Designing a helical minibinder against YjiE

How can a small protein cover a surface that mixes bulky aromatic rings with charged and polar groups? Burying the rings is generally favorable, but polar groups that lose their water need new partners. This is the problem posed by a site on YjiE, an HTH-type transcriptional regulator from Pseudomonadota. Every structure and outcome here is computed, and none comes from measurement.

The target sequence, possibly a single domain: MNFSWLDDFLALDSTGNFSRAAEMRHMTQPAFGRRIKSLEEWIGTELFDRSTHPIRLTVAGEWFRTTATELLEQIAKVPGEARRIAQATSSSLPFAATHALSFTFLPGWLQKFDALTTGGT

The starting binder, of 84 residues: SRLRRSLRQLIALVRRNVRKGERTDPESIMMLFAMVRVFLKRNGLVDIAEEVSRIIIEGDSPQEALRKVAVALERFEEELEAND

The predicted pose of the binder on its target:
Amino acid sequence: MNFSWLDDFLALDSTGNFSRAAEMRHMTQPAFGRRIKSLEEWIGTELFDRSTHPIRLTVAGEWFRTTATELLEQIAKVPGEARRIAQATSSSLPFAATHALSFTFLPGWLQKFDALTTGGT
Amino acid sequence: SRLRRSLRQLIALVRRNVRKGERTDPESIMMLFAMVRVFLKRNGLVDIAEEVSRIIIEGDSPQEALRKVAVALERFEEELEAND
Repeated sequence: MNFSWLDDFLALDSTGNFSRAAEMRHMTQPAFGRRIKSLEEWIGTELFDRSTHPIRLTVAGEWFRTTATELLEQIAKVPGEARRIAQATSSSLPFAATHALSFTFLPGWLQKFDALTTGGT
Repeated sequence: SRLRRSLRQLIALVRRNVRKGERTDPESIMMLFAMVRVFLKRNGLVDIAEEVSRIIIEGDSPQEALRKVAVALERFEEELEAND
């Protein structure tokens, strides 16, 4: 599981079409299909109903869309925090972003890294 | 009831990764913590969100913290069921 699977999910949701979503994600349709299947296996259930045209979400897919949208919004707020963490720890920027997001349950200390993310400063 | 169904789906996902034990990669665990955080915050569930945050901070390992998060969520879901 990684954060790029969130973008893959939303690409398929918005297009309803594996070929078009794969083009948006800059990969072949077979490669894109495998990424969606891997996400569904990690979740433990199908997120897309492939029997419809256009392809639509299952009930679990609707739940995941809400989560994926909010996660991507929170990730967008992390760059300043991740940059500081990566510099302090010699970590890669994507790894530091994942670390910073995991500490979003620590509002007080996260507010110290970027005043734009909370009302604390 | 939609809240409870969504919470049960989230608990099931957390529990699958608890059952994997040490085979669960750290990125999956961190993603699950983020997903739990987003769900609780979106639904205004402040007390359980604070409990989950303490579990994550104080955990001796990611796997142990995830297991304790699962327990906390299950207890909370049972409380919701009792109040239906």

Each trial alters the baseline, meaning the best design so far. Residues belong to the binder unless identified as the target's.

Trial 1. What does S53K do in helix 3, where Ser53 rests against target Phe105?

Prediction: The variant is predicted to bind better and becomes the baseline. Lys53 keeps the same partner, and its longer hydrocarbon stem may cover the ring more fully.

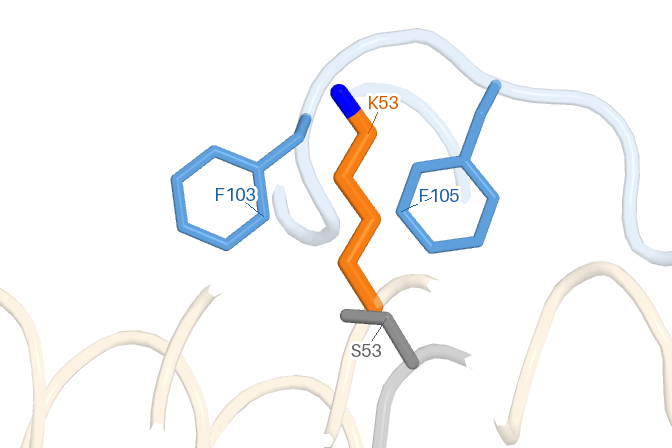
S53K beside target Phe103 and Phe105, with the old side chain gray, the new one orange and target residues blue. Dashes in these pictures mark polar contacts in a single prediction; only those that persist from model to model count as bonds in the text.

Trial 2. Lys41 in helix 2 has no lasting contact with the target. How does K41W fare?

Prediction: It is far inferior by the score and is discarded. The binder can no longer be placed reliably, which the old contacts do not explain.

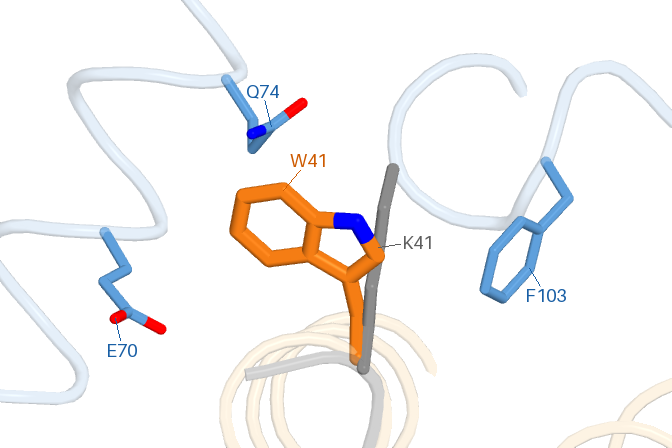
K41W overlaid on the earlier pose, near target Glu70, Gln74 and Phe103.

Trial 3. Ser28 in helix 2 hydrogen-bonds to target Trp42 and the backbone of target Met1, while loop residue Gly59 grazes target Gly108 and Trp109. What follows from S28F/G59I?

Prediction: The pair is predicted to be very harmful, leaving no dependable binding arrangement. Phenylalanine cannot make serine's hydrogen bonds and isoleucine may strain the loop, so either could be responsible.

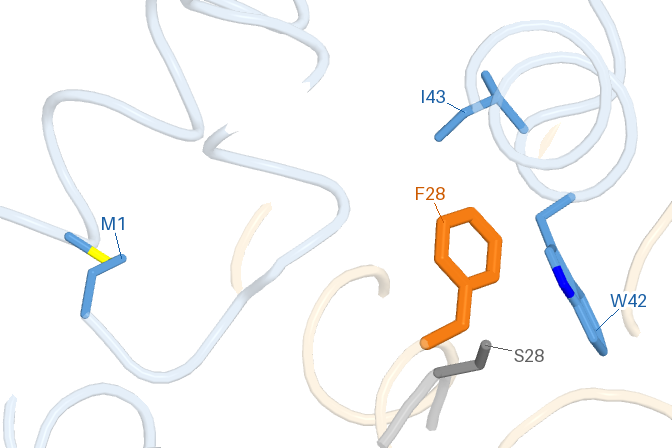
S28F with target Met1, Trp42 and Ile43.

Trial 4. Asn17 in helix 1 lightly brushes target Trp42. What is the effect of N17F?

Prediction: This variant is predicted to bind worse, and its placement is uncertain. A large ring with no polar group may fit poorly beside the tryptophan.

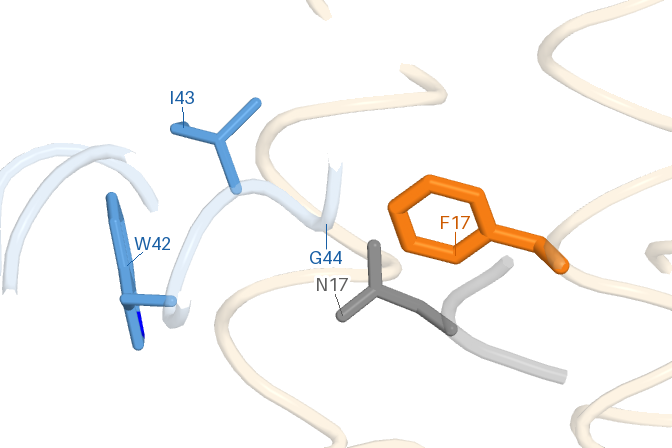
N17F with target Trp42, Ile43 and Gly44.

Trial 5. In helix 2, Met31 nestles among target Met1, Phe3, Leu6, Trp42 and Leu71, and Val38 meets target Glu70. Ile56 in helix 3 lies against target Phe105 and Pro107, and Gly59 skims target Gly108 and Trp109. What about M31W/V38D/I56L/G59L?

Prediction: The set is far inferior by the score, with no convincing complex. Crowding at position 31 and charge repulsion at 38 are plausible causes, though neither is isolated.

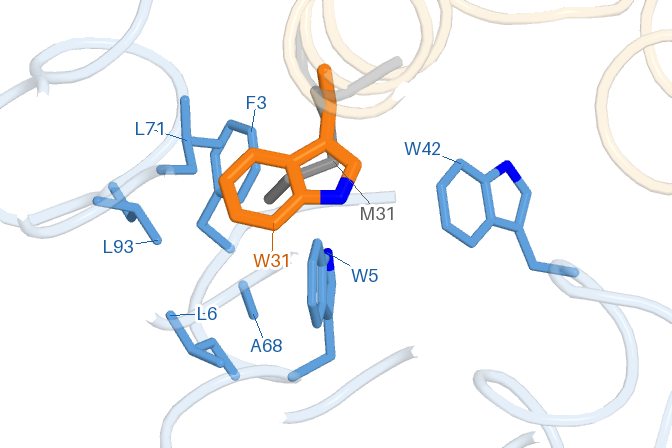
M31W among target Phe3, Leu6, Trp42 and Leu71.

Trial 6. What happens when I56M alone replaces the isoleucine lying against target Phe105 and Pro107?

Prediction: The substitution is predicted to be harmful, so Ile56 stays. Met56 trades both partners for target Phe103, suggesting that the branched side chain fits this target loop better.

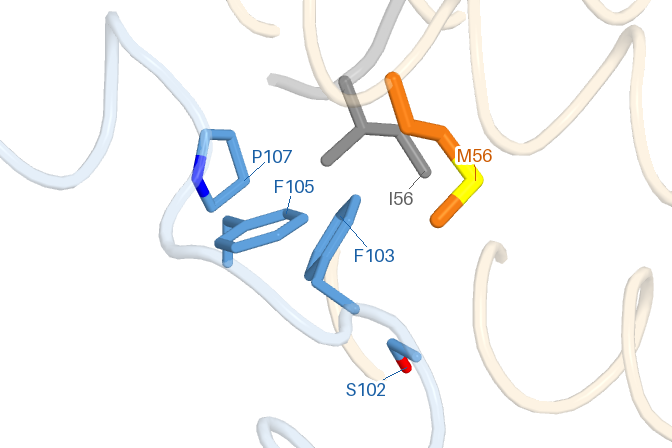
I56M with target Phe103, Phe105 and Pro107.

Trial 7. How does M31Y alone fare in the nonpolar cluster around target Phe3, Trp42 and Leu71?

Prediction: The variant is predicted to bind far worse and finds no clear position on the target. The cluster probably accommodates flexible methionine more readily than a rigid ring, consistent with the set containing M31W.

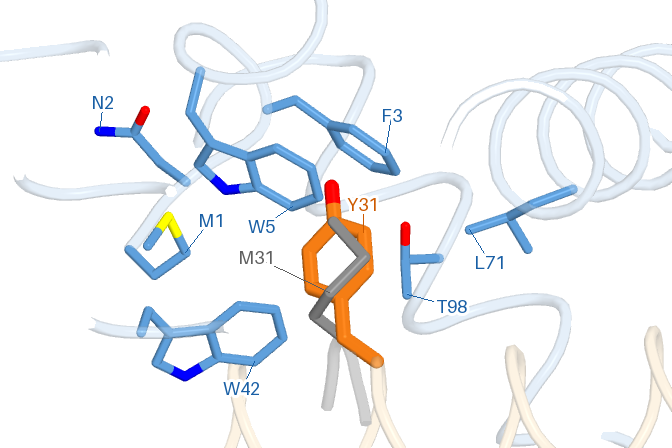
M31Y among target Met1, Phe3, Trp42 and Leu71.

Trial 8. Arg37 in helix 2 just reaches target Ser102 and Phe105, and Val38 sits against target Glu70. What does R37Y/V38Y bring?

Prediction: By the score it is far inferior, and the modelled complex is unreliable. Two adjacent rings may be too bulky, but their effects cannot be separated.

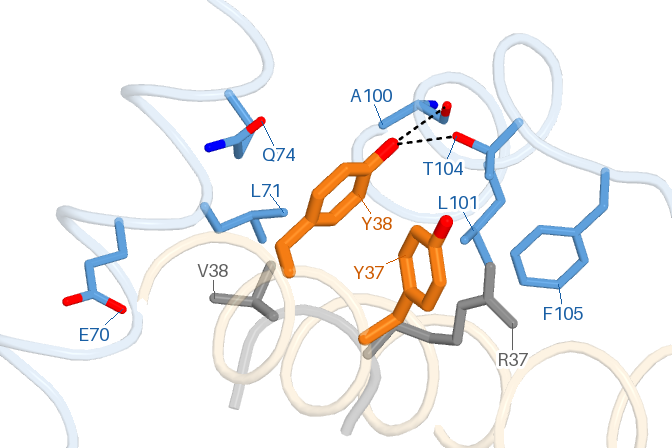
R37Y/V38Y with target Glu70, Leu71, Leu101 and Phe105.

Trial 9. Asn17, Glu27 and Phe33 make glancing contact with target Trp42, Met1 and Trp109, respectively. Ile57 in helix 3 leans on target Phe105 and shares a backbone hydrogen bond with target Gly108. How does N17Y/E27Y/F33Y/I57W compare?

Prediction: It is predicted to bind far worse, with no trustworthy placement. The ring at 17 recalls N17F, although any of the four substitutions could contribute.

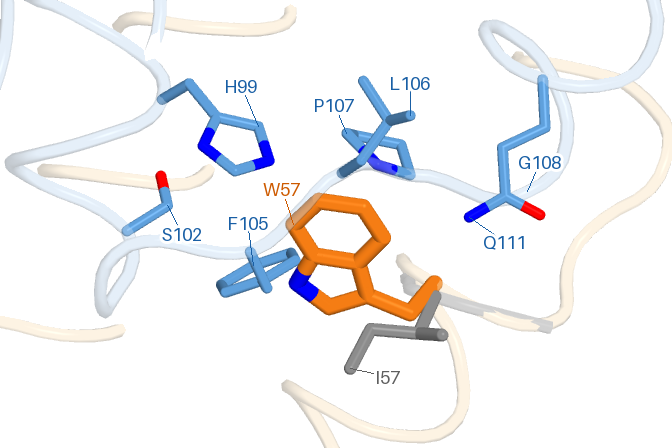
I57W overlaid on the earlier pose, near target Phe105, Pro107 and Gly108.

Trial 10. Met35 in helix 2 contacts target Trp42, Phe64 and Thr67, and Pro62 in helix 4 rests on target Trp109. What comes of M35Q/P62I?

Prediction: These substitutions are predicted to be very harmful together, and no clear complex emerges. Glutamine may bury an unpaired amide, or losing proline may disturb helix 4.

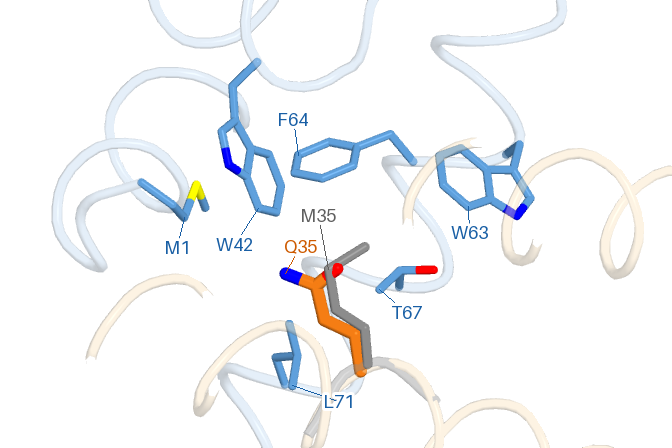
M35Q overlaid on the earlier pose, near target Trp42, Phe64 and Thr67.

Trial 11. Arg16 in helix 1 hydrogen-bonds to the backbone of target Glu41, and loop residue Asp60 forms a salt bridge with target Lys112. Glu27 grazes target Met1, and Lys41 lacks a steady partner. What does R16Y/E27L/K41I/D60S do?

Prediction: The result is far inferior by the score, and its geometry is uncertain. Removing two polar anchors is one possible cause. The baseline still carries only S53K.

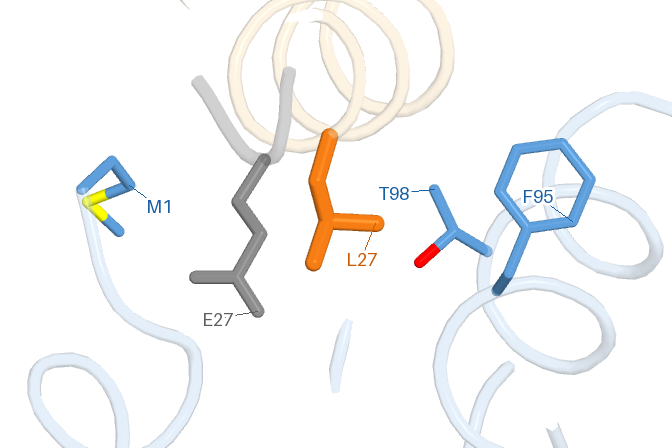
E27L overlaid on the earlier pose, near target Met1, Phe95 and Thr98.

Trial 12. Gln9 in helix 1 lies against target Trp63. What is the effect of Q9F?

Prediction: It is predicted to be helpful and joins the baseline. Phe9 keeps that contact and adds target Val59 and Ala60, probably burying more of this nonpolar patch.

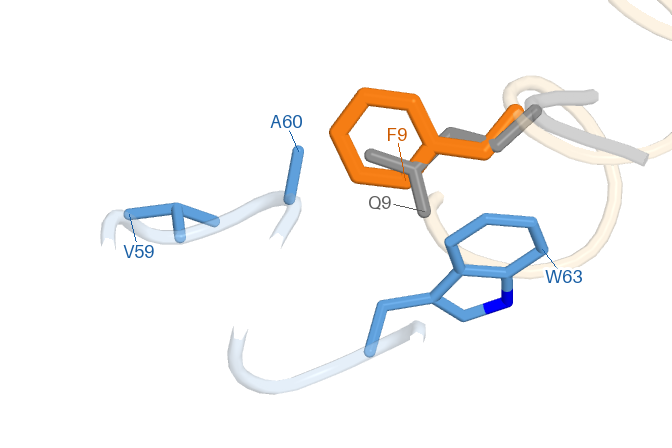
Q9F with target Val59, Ala60 and Trp63.

Trial 13. In helix 2, Glu27 now meets target Phe3, and Met30 meets target Thr98 and Trp109. In helix 3, Ile57 touches target Phe105, while Ile48 has no regular target partner. How does E27D/M30L/I48A/I57R fare?

Prediction: The set is about level by the score and is not kept. Asp27 retains its contact, Leu30 meets target Phe3, Thr98 and Leu101, Ala48 stays unengaged, and Arg57 only skims target Gly108. Gains and losses may cancel.

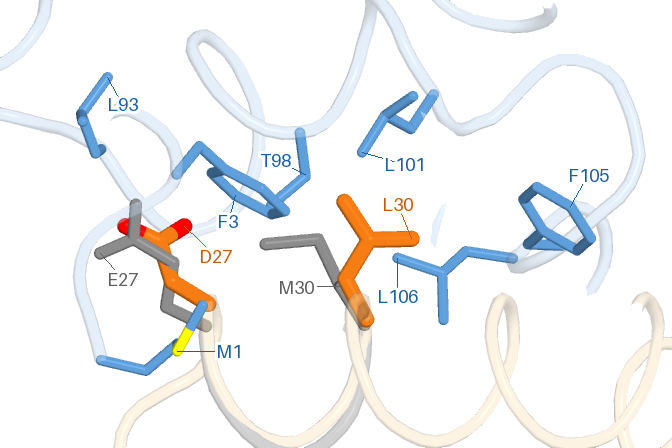
E27D/M30L with target Phe3, Thr98 and Leu101.

Trial 14. Lys41 still has no steady target partner. What does K41R change?

Prediction: It is predicted to be harmless but offers no gain, so the baseline stands. Arg41 just reaches target Gln74. Unlike tryptophan, it preserves a flexible, positive side chain, which may explain the tolerance.

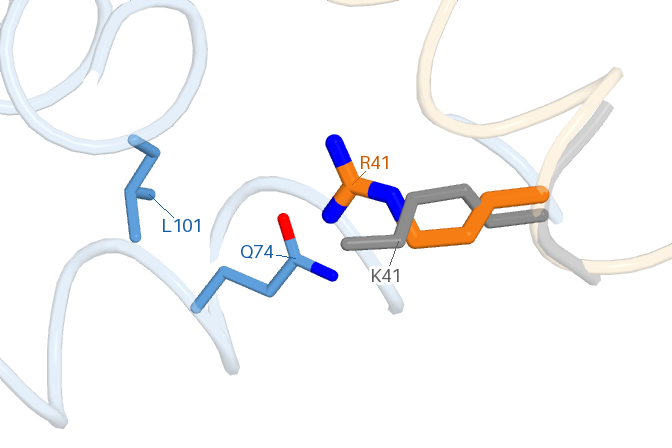
K41R with target Gln74 and Leu101.

Trial 15. With Asn17 brushing target Trp42 and Ile57 against target Phe105, what follows from N17H/I57R?

Prediction: This design is predicted to bind better and becomes the baseline. His17 presses against target Trp42 and hydrogen-bonds to it, backbone included, while Arg57 retains target Phe105. Asp25 and Ser28 also gain hydrogen bonds to the backbone of target Met1. Histidine is an appealing explanation, but the two substitutions arrive together.

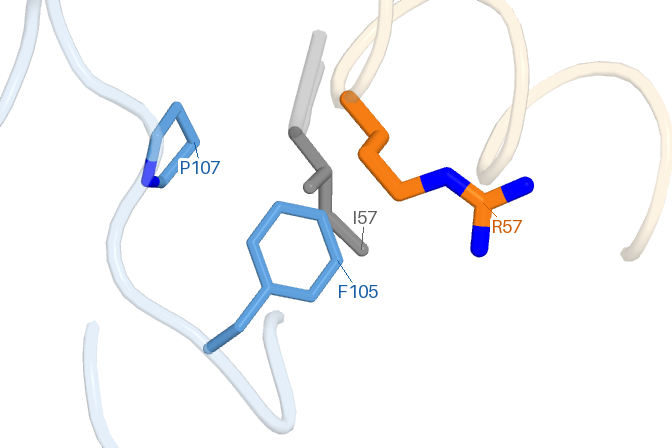
I57R with target Phe105 and Pro107.

Trial 16. What happens when H17M replaces the histidine bonded to target Trp42?

Prediction: The variant is predicted to bind far worse, so His17 stays. Met17 still touches the tryptophan but makes no hydrogen bonds, and Met31 loses contact with the same residue. Taken with the phenylalanine and tyrosine variants, this suggests that position 17 suits a compact hydrogen-bonding side chain.

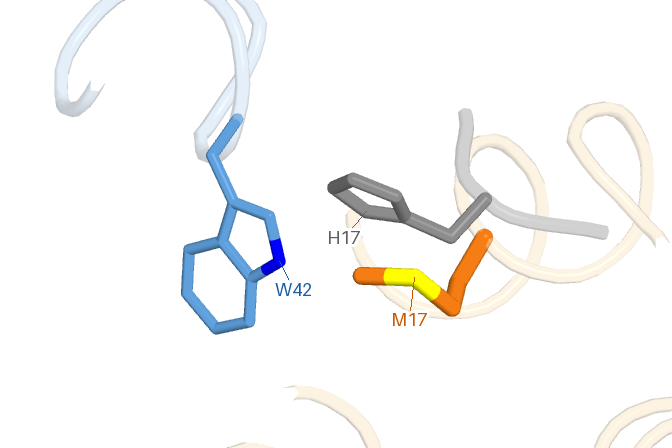
H17M beside target Trp42.

Trial 17. Leu13 in helix 1 contacts target Trp42 and Ile43. In helix 2, Glu27 grazes target Met1, Asn2 and Phe95, Ala34 skims target Leu71, Thr98 and Ser102, and Lys41 remains unengaged. How does L13V/E27D/A34L/K41R compare?

Prediction: It is superior by the score, and all four substitutions enter the baseline. Val13 keeps both partners and adds target Trp63. Asp27 and Leu34 make only faint contacts, and Arg41 makes no lasting one. A better fit at 13 is possible, but no substitution can take sole credit.

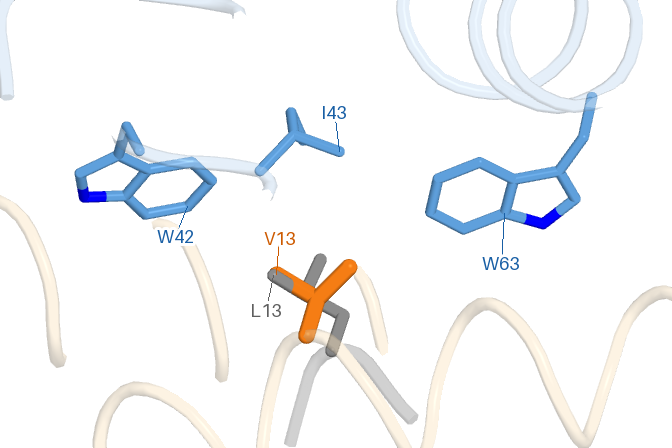
L13V with target Trp42, Ile43 and Trp63.

Trial 18. Pro26 in helix 2 has no persistent target contact. What does P26E do?

Prediction: The substitution is predicted to be neutral and is not adopted. Glu26 only brushes target Trp109, so it probably lies too far toward the rim to matter.

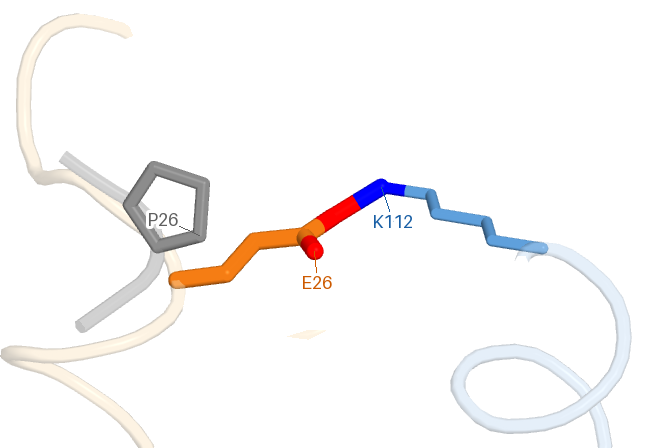
P26E with target Lys112.

Trial 19. Arg42 in helix 2 rests on target Thr66 and forms a salt bridge with target Glu70. What is the effect of R42Q?

Prediction: The variant is predicted to bind about as well, and the baseline stands. Gln42 lies against target Glu70 and the binder shifts position. The salt bridge may contribute little, or the shift may offset its loss.

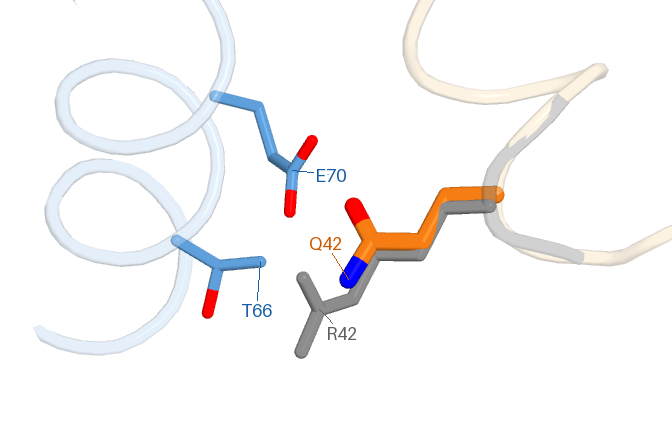
R42Q with target Thr66 and Glu70.

The best design is that of trial 17, which carries Q9F/L13V/N17H/E27D/A34L/K41R/S53K/I57R. It is predicted to bind far better than the start, with a confidently modelled interface.

Its sequence: SRLRRSLRFLIAVVRRHVRKGERTDPDSIMMLFLMVRVFLRRNGLVDIAEEVKRIIREGDSPQEALRKVAVALERFEEELEAND

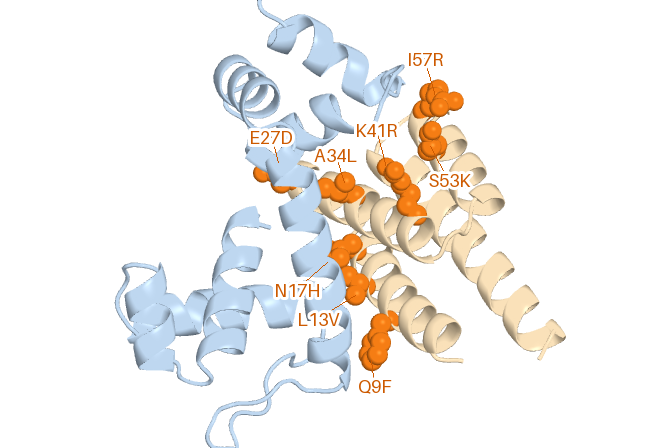
The final complex, with the target pale blue, the binder pale orange and side chains that differ from the start as orange spheres.

The predictions favor a binder that surrounds target Trp42 and Trp63 with closely fitting nonpolar side chains: an aromatic ring at 9, aliphatic residues at 10, 13 and 32, and flexible methionines at 31 and 35. Beside these they favor hydrogen-bonding groups, with His17 and Ser28 engaging target Trp42 and Arg16 reaching the backbone of target Glu41. Single substitutions give the clearest support to Phe9, His17 and Met31.

Near target Phe105, they favor lysine over serine at 53 and isoleucine over methionine at 56, and they accept arginine at 57. Phe33 and Pro62 cover target Trp109, while positions 26 and 42 show some latitude. The predictions argue against aromatic rings at 31, tryptophan at 41 and purely nonpolar side chains at 17. Added bulk at 28, 37 and 38 and a polar residue at 35 are also suspect, though that evidence comes only from combined substitutions.